User: The target is a Cro/CI family transcriptional regulator from Betaproteobacteria.

Target sequence: MVRSHLVELMRRHYLKATELARLANVNRSTVAALTRDRATRVDLSALERICTVLGCGLGDLLEIVPDEPRQNDNPPTARAT

Starting antibody Fv, numbered sequentially along each chain: VH: EVQLVESGGVVVQPGGSLRLSCAASGFTISDYEMSWVRQAPGKGLEWVSLITALEDNKYYADSVKGRFTISRDNSKNSLYLQMSSLRAEDTALYYCASRQFRVSGGIYIYTYVWGKGTTVTVSS VL: DIQMTQSPSSLSASVGDRVTITCQASQVISDFLNWYQQKPGKAPKLLIYDATKLQTGVPSRFSGSGSGTDFTFTISSLQPEDIATYYCQQFYDLPLTFGPGTKVDIK

The two are predicted to dock like this:
Amino acid sequence: MVRSHLVELMRRHYLKATELARLANVNRSTVAALTRDRATRVDLSALERICTVLGCGLGDLLEIVPDEPRQNDNPPTARAT
Amino acid sequence: EVQLVESGGVVVQPGGSLRLSCAASGFTISDYEMSWVRQAPGKGLEWVSLITALEDNKYYADSVKGRFTISRDNSKNSLYLQMSSLRAEDTALYYCASRQFRVSGGIYIYTYVWGKGTTVTVSS
Amino acid sequence: DIQMTQSPSSLSASVGDRVTITCQASQVISDFLNWYQQKPGKAPKLLIYDATKLQTGVPSRFSGSGSGTDFTFTISSLQPEDIATYYCQQFYDLPLTFGPGTKVDIK
């Protein structure tokens, strides 16, 4: 999954979501979706403008992380060393 | 080479007003978060106020809200603290401080500068 | 507001001793914590940022650990020049708040 670091970056700047949307000229809904890790599609130029305002690279804003494990009754425990 | 120099600290009566100044040299404050931090004699550090780099949003400790106003003048490369309705508990050494925060290649980069402080004494 | 506490309020140790100072936040602050050193008559100096990261130019005997609410600052081998007061400071939320400080002396 893709995790957004937008909340952390805004917090380090003491920047509200509405202020970021205005400075980056992006819709508030785009900022909101990124803060909740719910974005499935994002305009590349919007990402560029957000990163420019925050002074970061795209890889600082977005990170690929492992998906959450599926819940099951008996998780895998077998291993060999 | 990089420096913050505070001035304007004096003895003032309770209820009085005072303006502190902080002049920056060797860097331009317009891109920096700027803060006032105070320290009463023999006591710890207390954050007083902050003005943000991106929006010039102003924030205050509860103990000074409504009485103190932070501002900056980028053309003079200077930070200010306007203090009013001064109380004995405002007696302290007042530091000016700056922080620049950037991210480069996953690395957080901080630049911190502190002044040497200016003393405010609120006394009858 | 986020209240910060520190323990101990003061300590004395011998040169070469390991010194440990703890700091606790009244709510979860992730790693938004700095450690400052202040010598008498001087401005504070940043030693550790983001709870664990050593500031450039700071000796490697200084370290920080923790995340969330509980943080530890360590001097692995106390030196005479480390006599100072040490403050933690959260920058997670405004207003910013400092711990009350820990005074470190040589016995």

Expert: All structures and binding effects here are computed predictions, not experimental measurements.

User: What happens with heavy-chain L54->H and E55->S plus light-chain F91->W and Y92->E?

Expert: They are expected to hurt badly. Originally, the heavy-chain pair touches target H13, L15, E19, R22 and L23, while the light-chain pair makes backbone hydrogen bonds to target Y14 and R11. The variant cannot be placed reliably, so the cause is unclear.

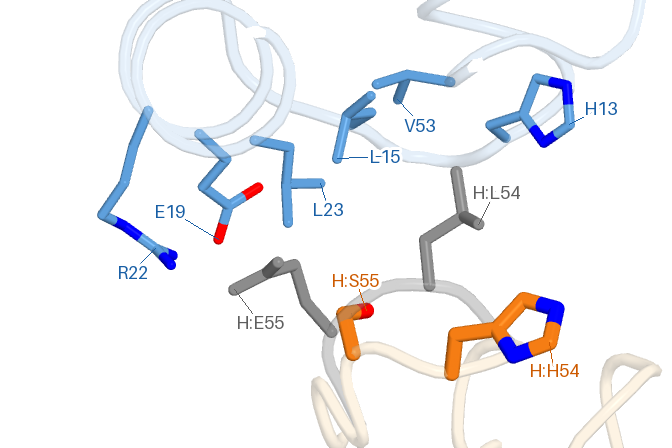
Heavy-chain E55->S and L54->H are overlaid on the earlier pose near target H13, L15 and E19, with old side chains gray, new ones orange and target residues blue. Here and below, any dashes link polar atoms that lie close in one sampled model; the description keeps to bonds found in a majority of the models.

User: And heavy-chain E55->A alone?

Expert: This is expected to help, and it becomes the working design. The glutamate forms a salt bridge with target R22 but sits close to the negative target E19. Alanine still touches E19, giving up the bridge and contact with target L23. Relief from repulsion probably outweighs those losses.

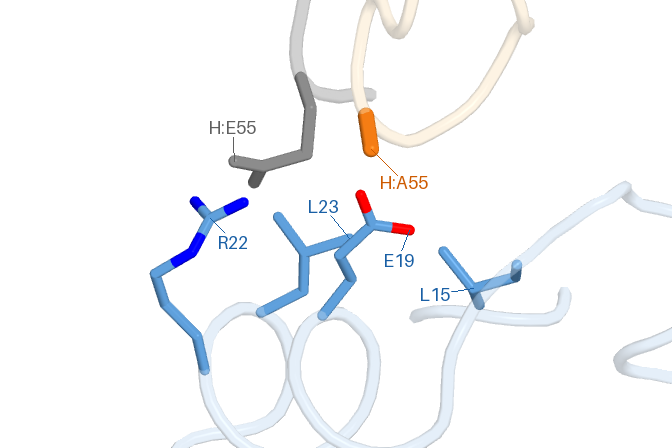
Heavy-chain E55->A appears with target L15, E19, R22 and L23.

User: What about light-chain Y92->W?

Expert: Little difference is expected, so tyrosine stays. Both rings rest against target R11, and the backbone hydrogen bond to it persists.

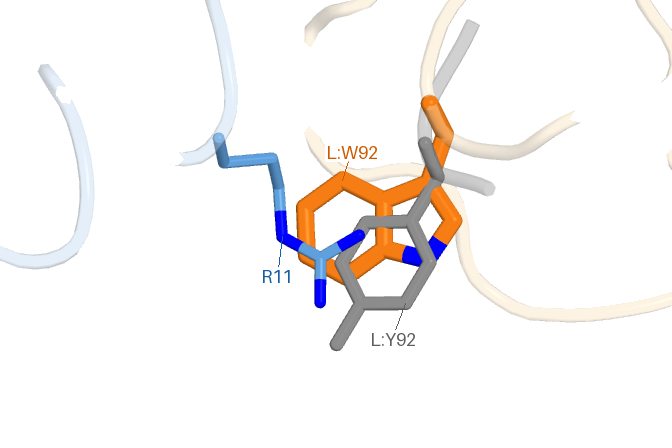
Light-chain Y92->W is shown beside target R11.

User: How do heavy-chain R99->K and I109->D fare with light-chain K53->R and F91->A?

Expert: They are expected to hurt severely. Heavy-chain position 99 loses its hydrogen bond to the target R12 backbone, and light-chain position 91 its bond to target Y14. The other two lose contact with the target's tail. The antibody also shifts, breaking the salt bridge from light-chain D31 to target R12. No single change can be blamed.

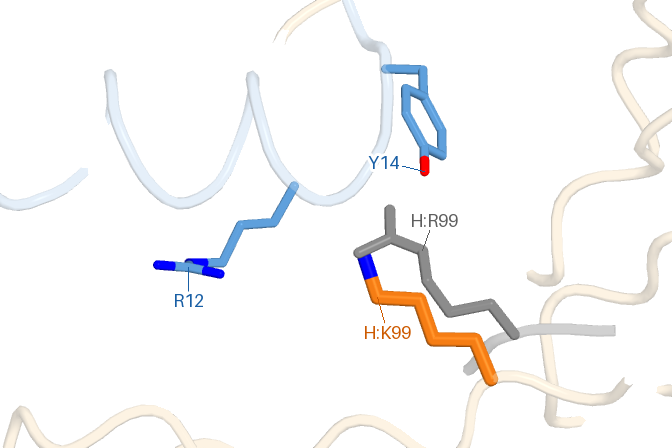
Heavy-chain R99->K appears with target R12 and Y14.

User: What about heavy-chain G106->L with light-chain F32->W?

Expert: The pair is expected to help and joins the working design. Leucine keeps glycine's backbone hydrogen bond to target D60 and adds packing against target H5, D60 and E63. Tryptophan extends the ring's contact from target R11 and R12 to E8. The added surface seems to outweigh losing the heavy-chain Y108 hydrogen bond to target E8 and the light-chain D31 salt bridge, though neither change is isolated.

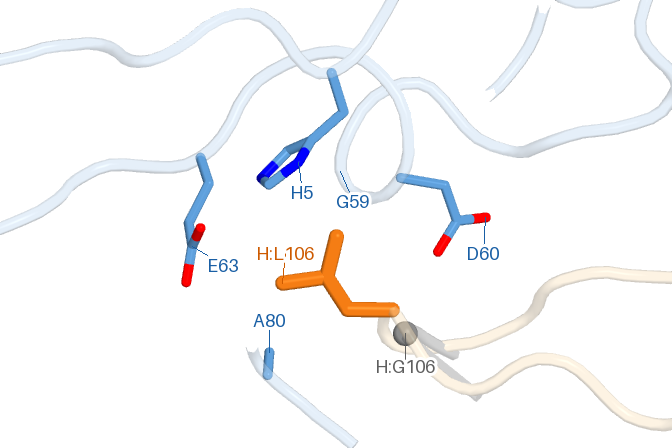
Heavy-chain G106->L is drawn near target H5, D60 and E63.

User: And heavy-chain N57->M and F101->W with light-chain Y92->D and L94->I?

Expert: This variant is expected to hurt. Methionine trades a hydrogen bond to target E19 for contact with target L15, and light-chain F91 loses its bond to target Y14. Tryptophan adds contact with target L9, aspartate pairs with target R11, and isoleucine stays against Y14. These gains apparently fall short, even with new heavy-chain hydrogen bonds to Y14.

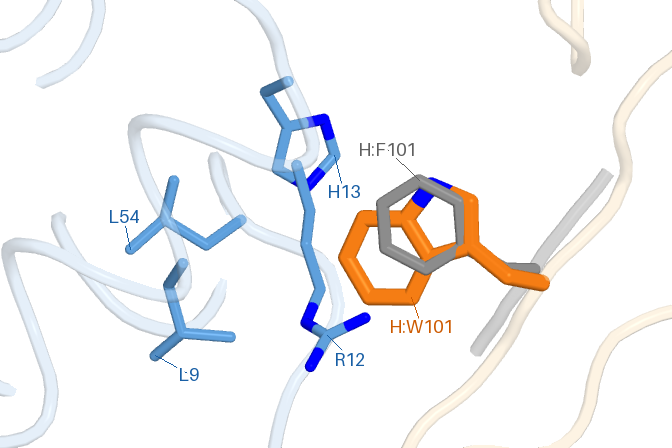
Heavy-chain F101->W appears with target L9, R12 and H13.

User: What do heavy-chain L54->Q and N57->Y do?

Expert: Together they are expected to hurt. Glutamine keeps leucine's contacts and adds hydrogen bonds to target H13 and the target V53 backbone. Tyrosine bonds to target R22 instead of E19. However, target Y14 loses its packing with heavy-chain T52 and its bond with light-chain F91, which may matter more.

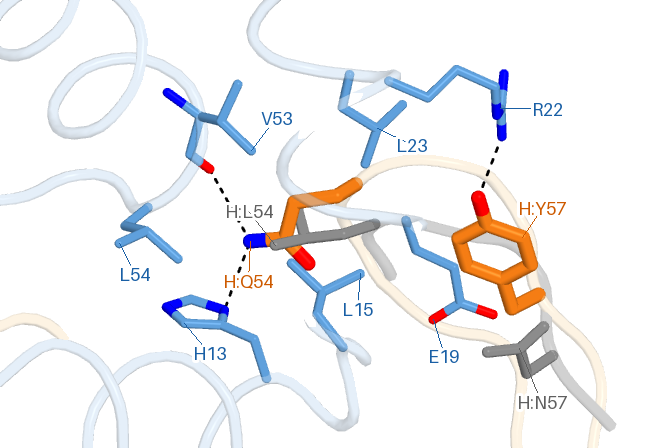
Heavy-chain L54->Q and N57->Y are shown among target H13, E19, R22 and V53.

User: How about heavy-chain A55->L, I107->T and Y110->V with light-chain L94->F?

Expert: The combination is expected to hurt. Leucine adds contact with target L15 and L23, phenylalanine stays on target Y14, and position 107 remains unengaged. But valine cannot make tyrosine's hydrogen bond to target R12, positive heavy-chain R99 now lies near that arginine, and the light-chain F91 bond disappears. Any of those three could contribute.

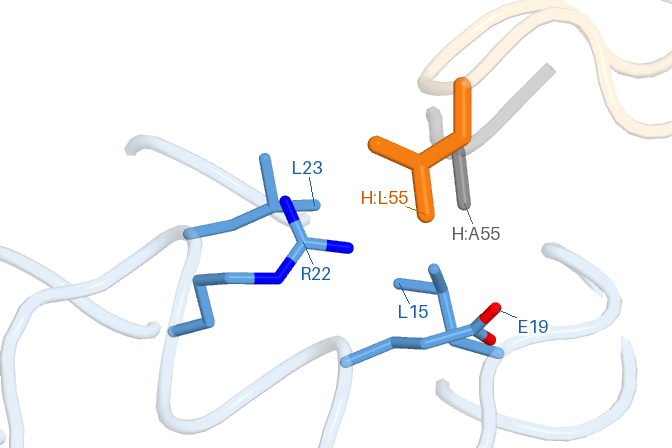
Heavy-chain A55->L appears with target L15, E19, R22 and L23.

User: And heavy-chain L54->Y with light-chain L96->V?

Expert: These are also expected to hurt. Tyrosine lies against target L23 and V53, abandoning leucine's place on target H13 and L15. Light-chain position 96 only grazes target Y14 either way, so the heavy-chain change is the likelier cause.

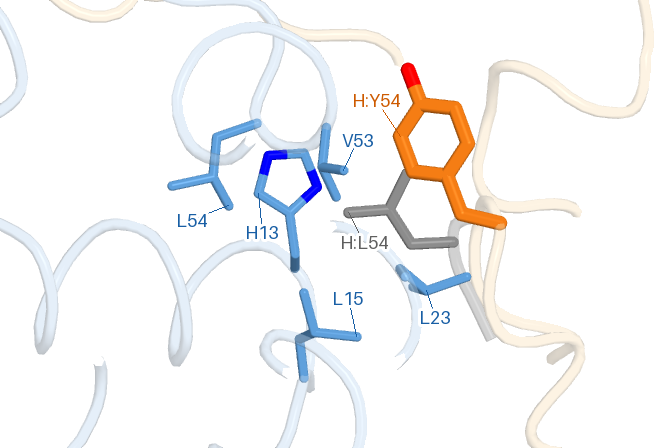
Heavy-chain L54->Y is drawn with target H13, L15, L23 and V53.

User: What about heavy-chain G105->R and I107->T?

Expert: The expected effect is neutral, and neither is kept. Position 105 bonds to target D60 through its backbone, which arginine does too, without adding a salt bridge. Position 107 still makes no lasting contact.

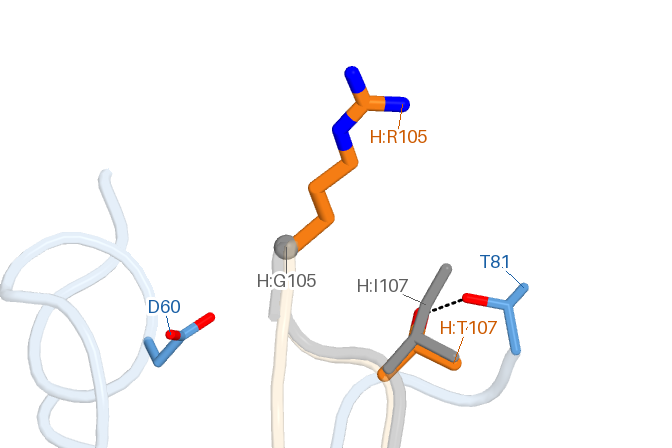
Heavy-chain G105->R and I107->T appear with target D60 and T81.

User: What does light-chain F91->L do alone?

Expert: It is expected to hurt. The backbone hydrogen bond to target Y14 is lost, and Y14 loses contact with heavy-chain E33 while gaining light-chain L96. Leucine has the same backbone atoms, so the ring probably helps position them.

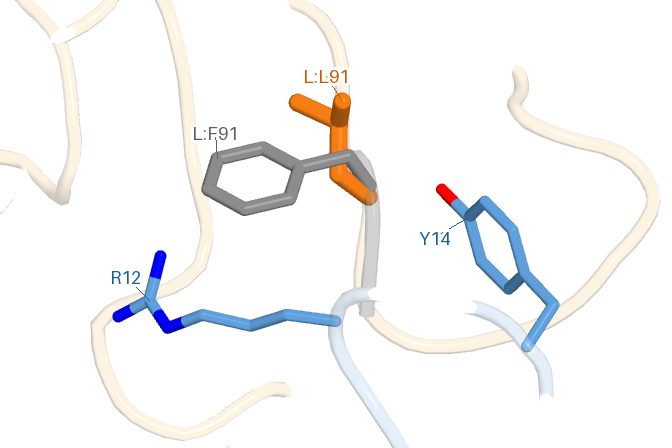
Light-chain F91->L is shown near target R12 and Y14.

User: And heavy-chain R99->Y, V103->G and G105->K with light-chain D93->Q?

Expert: This set is expected to hurt greatly. In the working design, heavy-chain R99 bonds to the target R12 backbone, heavy-chain V103 and G105 meet target D60, and light-chain D93 brushes target R11. No dependable pose emerges to show which change matters.

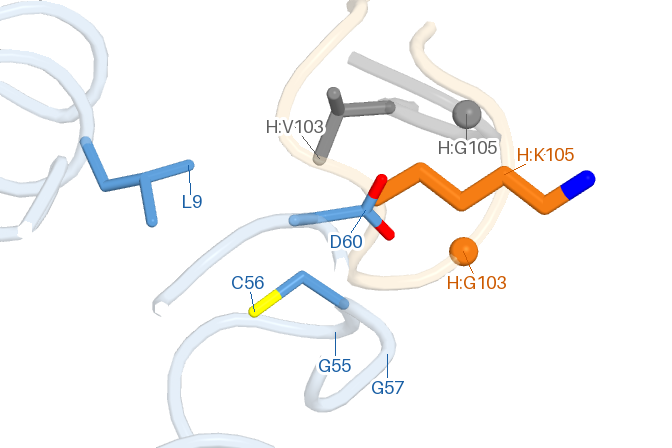
Heavy-chain V103->G and G105->K are overlaid on the earlier pose near target C56 and D60.

User: How does heavy-chain F101->L fare with light-chain S30->N, D31->T and L94->M?

Expert: The variant is expected to help, and all four changes enter the working design. Leucine retains contact with target R12 and H13, and methionine with target Y14. Asparagine stays unengaged, while threonine just reaches R12. Heavy-chain R99 switches its hydrogen bond from the R12 backbone to Y14, while heavy-chain L50 and V103 lose contact with target Y14 and C56, respectively. These rearrangements do not clearly explain the gain.

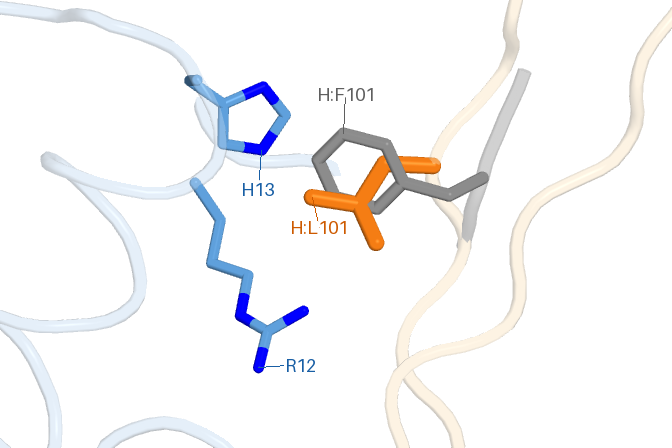
Heavy-chain F101->L appears with target R12 and H13.

User: What about light-chain F91->Y?

Expert: It is expected neither to help nor to hurt, so phenylalanine stays. Unlike leucine, tyrosine preserves the backbone bond to target Y14, suggesting that a ring of this size suits the position.

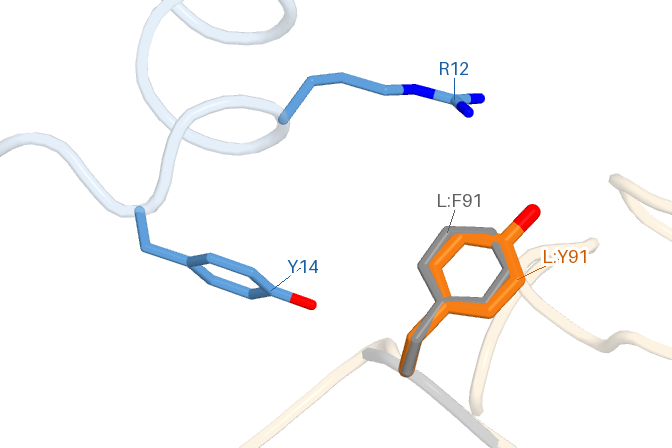
Light-chain F91->Y is drawn beside target R12 and Y14.

User: And heavy-chain Y108->F and Y110->I with light-chain D50->Q and F91->L?

Expert: They are expected to hurt sharply. The changes remove the heavy-chain Y110 hydroxyl and light-chain D50 charge that hold target R12, alter the ring against target E8, L9 and R12, and repeat the unfavorable leucine. A weakened hold on R12 is plausible, but the new pose is too uncertain to tell.

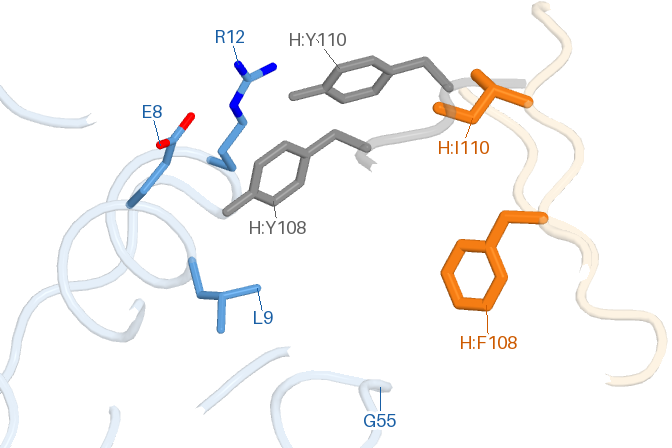
Heavy-chain Y108->F and Y110->I are overlaid on the earlier pose near target E8, L9 and R12.

User: What about heavy-chain L54->W, R99->K and Y108->L with light-chain D93->G?

Expert: This is expected to hurt a great deal. It replaces the leucine on target H13 and L15, the arginine bonded to target Y14, and the ring over target E8, L9 and R12. The aspartate has no stable contact to lose. Without a trustworthy pose, the cause remains open.

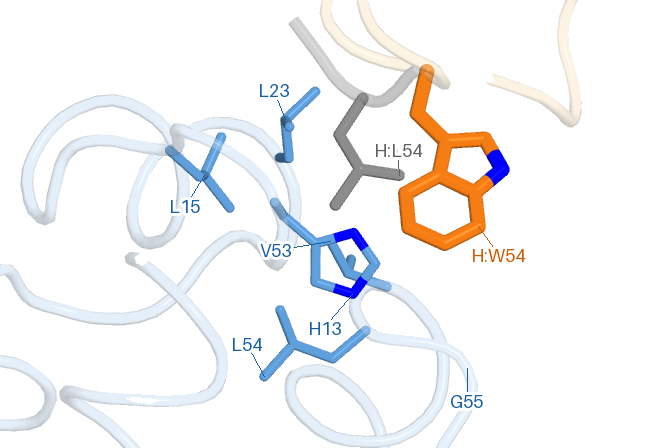
Heavy-chain L54->W is overlaid on the earlier pose near target H13, L15, L23 and V53.

User: Which design comes out best, and what does this target want?

Expert: The best carries heavy-chain E55->A, F101->L and G106->L with light-chain S30->N, D31->T, F32->W and L94->M. Together they are expected to help greatly over the start, and the interface is confidently modelled.

Final sequence: VH: EVQLVESGGVVVQPGGSLRLSCAASGFTISDYEMSWVRQAPGKGLEWVSLITALADNKYYADSVKGRFTISRDNSKNSLYLQMSSLRAEDTALYYCASRQLRVSGLIYIYTYVWGKGTTVTVSS VL: DIQMTQSPSSLSASVGDRVTITCQASQVINTWLNWYQQKPGKAPKLLIYDATKLQTGVPSRFSGSGSGTDFTFTISSLQPEDIATYYCQQFYDMPLTFGPGTKVDIK

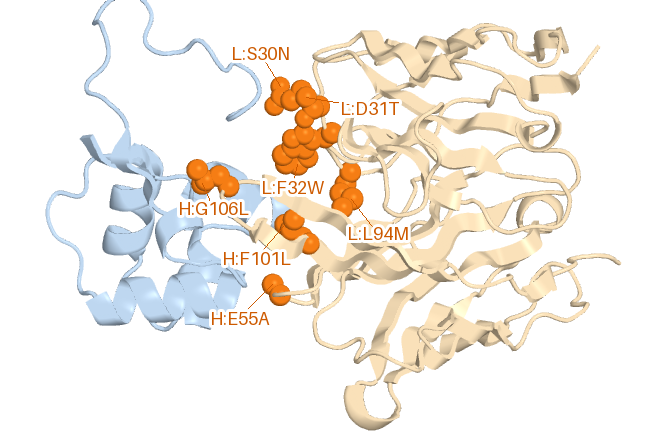
The final complex shows the target in pale blue, the binder in pale orange and the changed side chains as orange spheres.

The predictions favor an interface built around target R12 and Y14. R12 takes a negative charge from light-chain D50, a hydrogen bond from heavy-chain Y110, and packing from heavy-chain L101 and Y108 and light-chain W32. Y14 lies against heavy-chain E33 and T52 and light-chain M94, bonding to heavy-chain R99 and the backbone of light-chain position 91, where phenylalanine or tyrosine fits.

Around this center, they favor heavy-chain leucine 54 against target H13 and L15, and a small, neutral heavy-chain residue 55 beside target E19, with heavy-chain N57 supplying a hydrogen bond. Target D60 takes backbone bonds from heavy-chain positions 105 and 106, with leucine at 106 adding packing.

They disfavor a negative charge beside target E19, leucine at light-chain position 91, and combinations that replace heavy-chain R99 or Y110. Every variant seen to lose the light-chain backbone bond to target Y14 is expected to hurt, whatever contacts it gains elsewhere.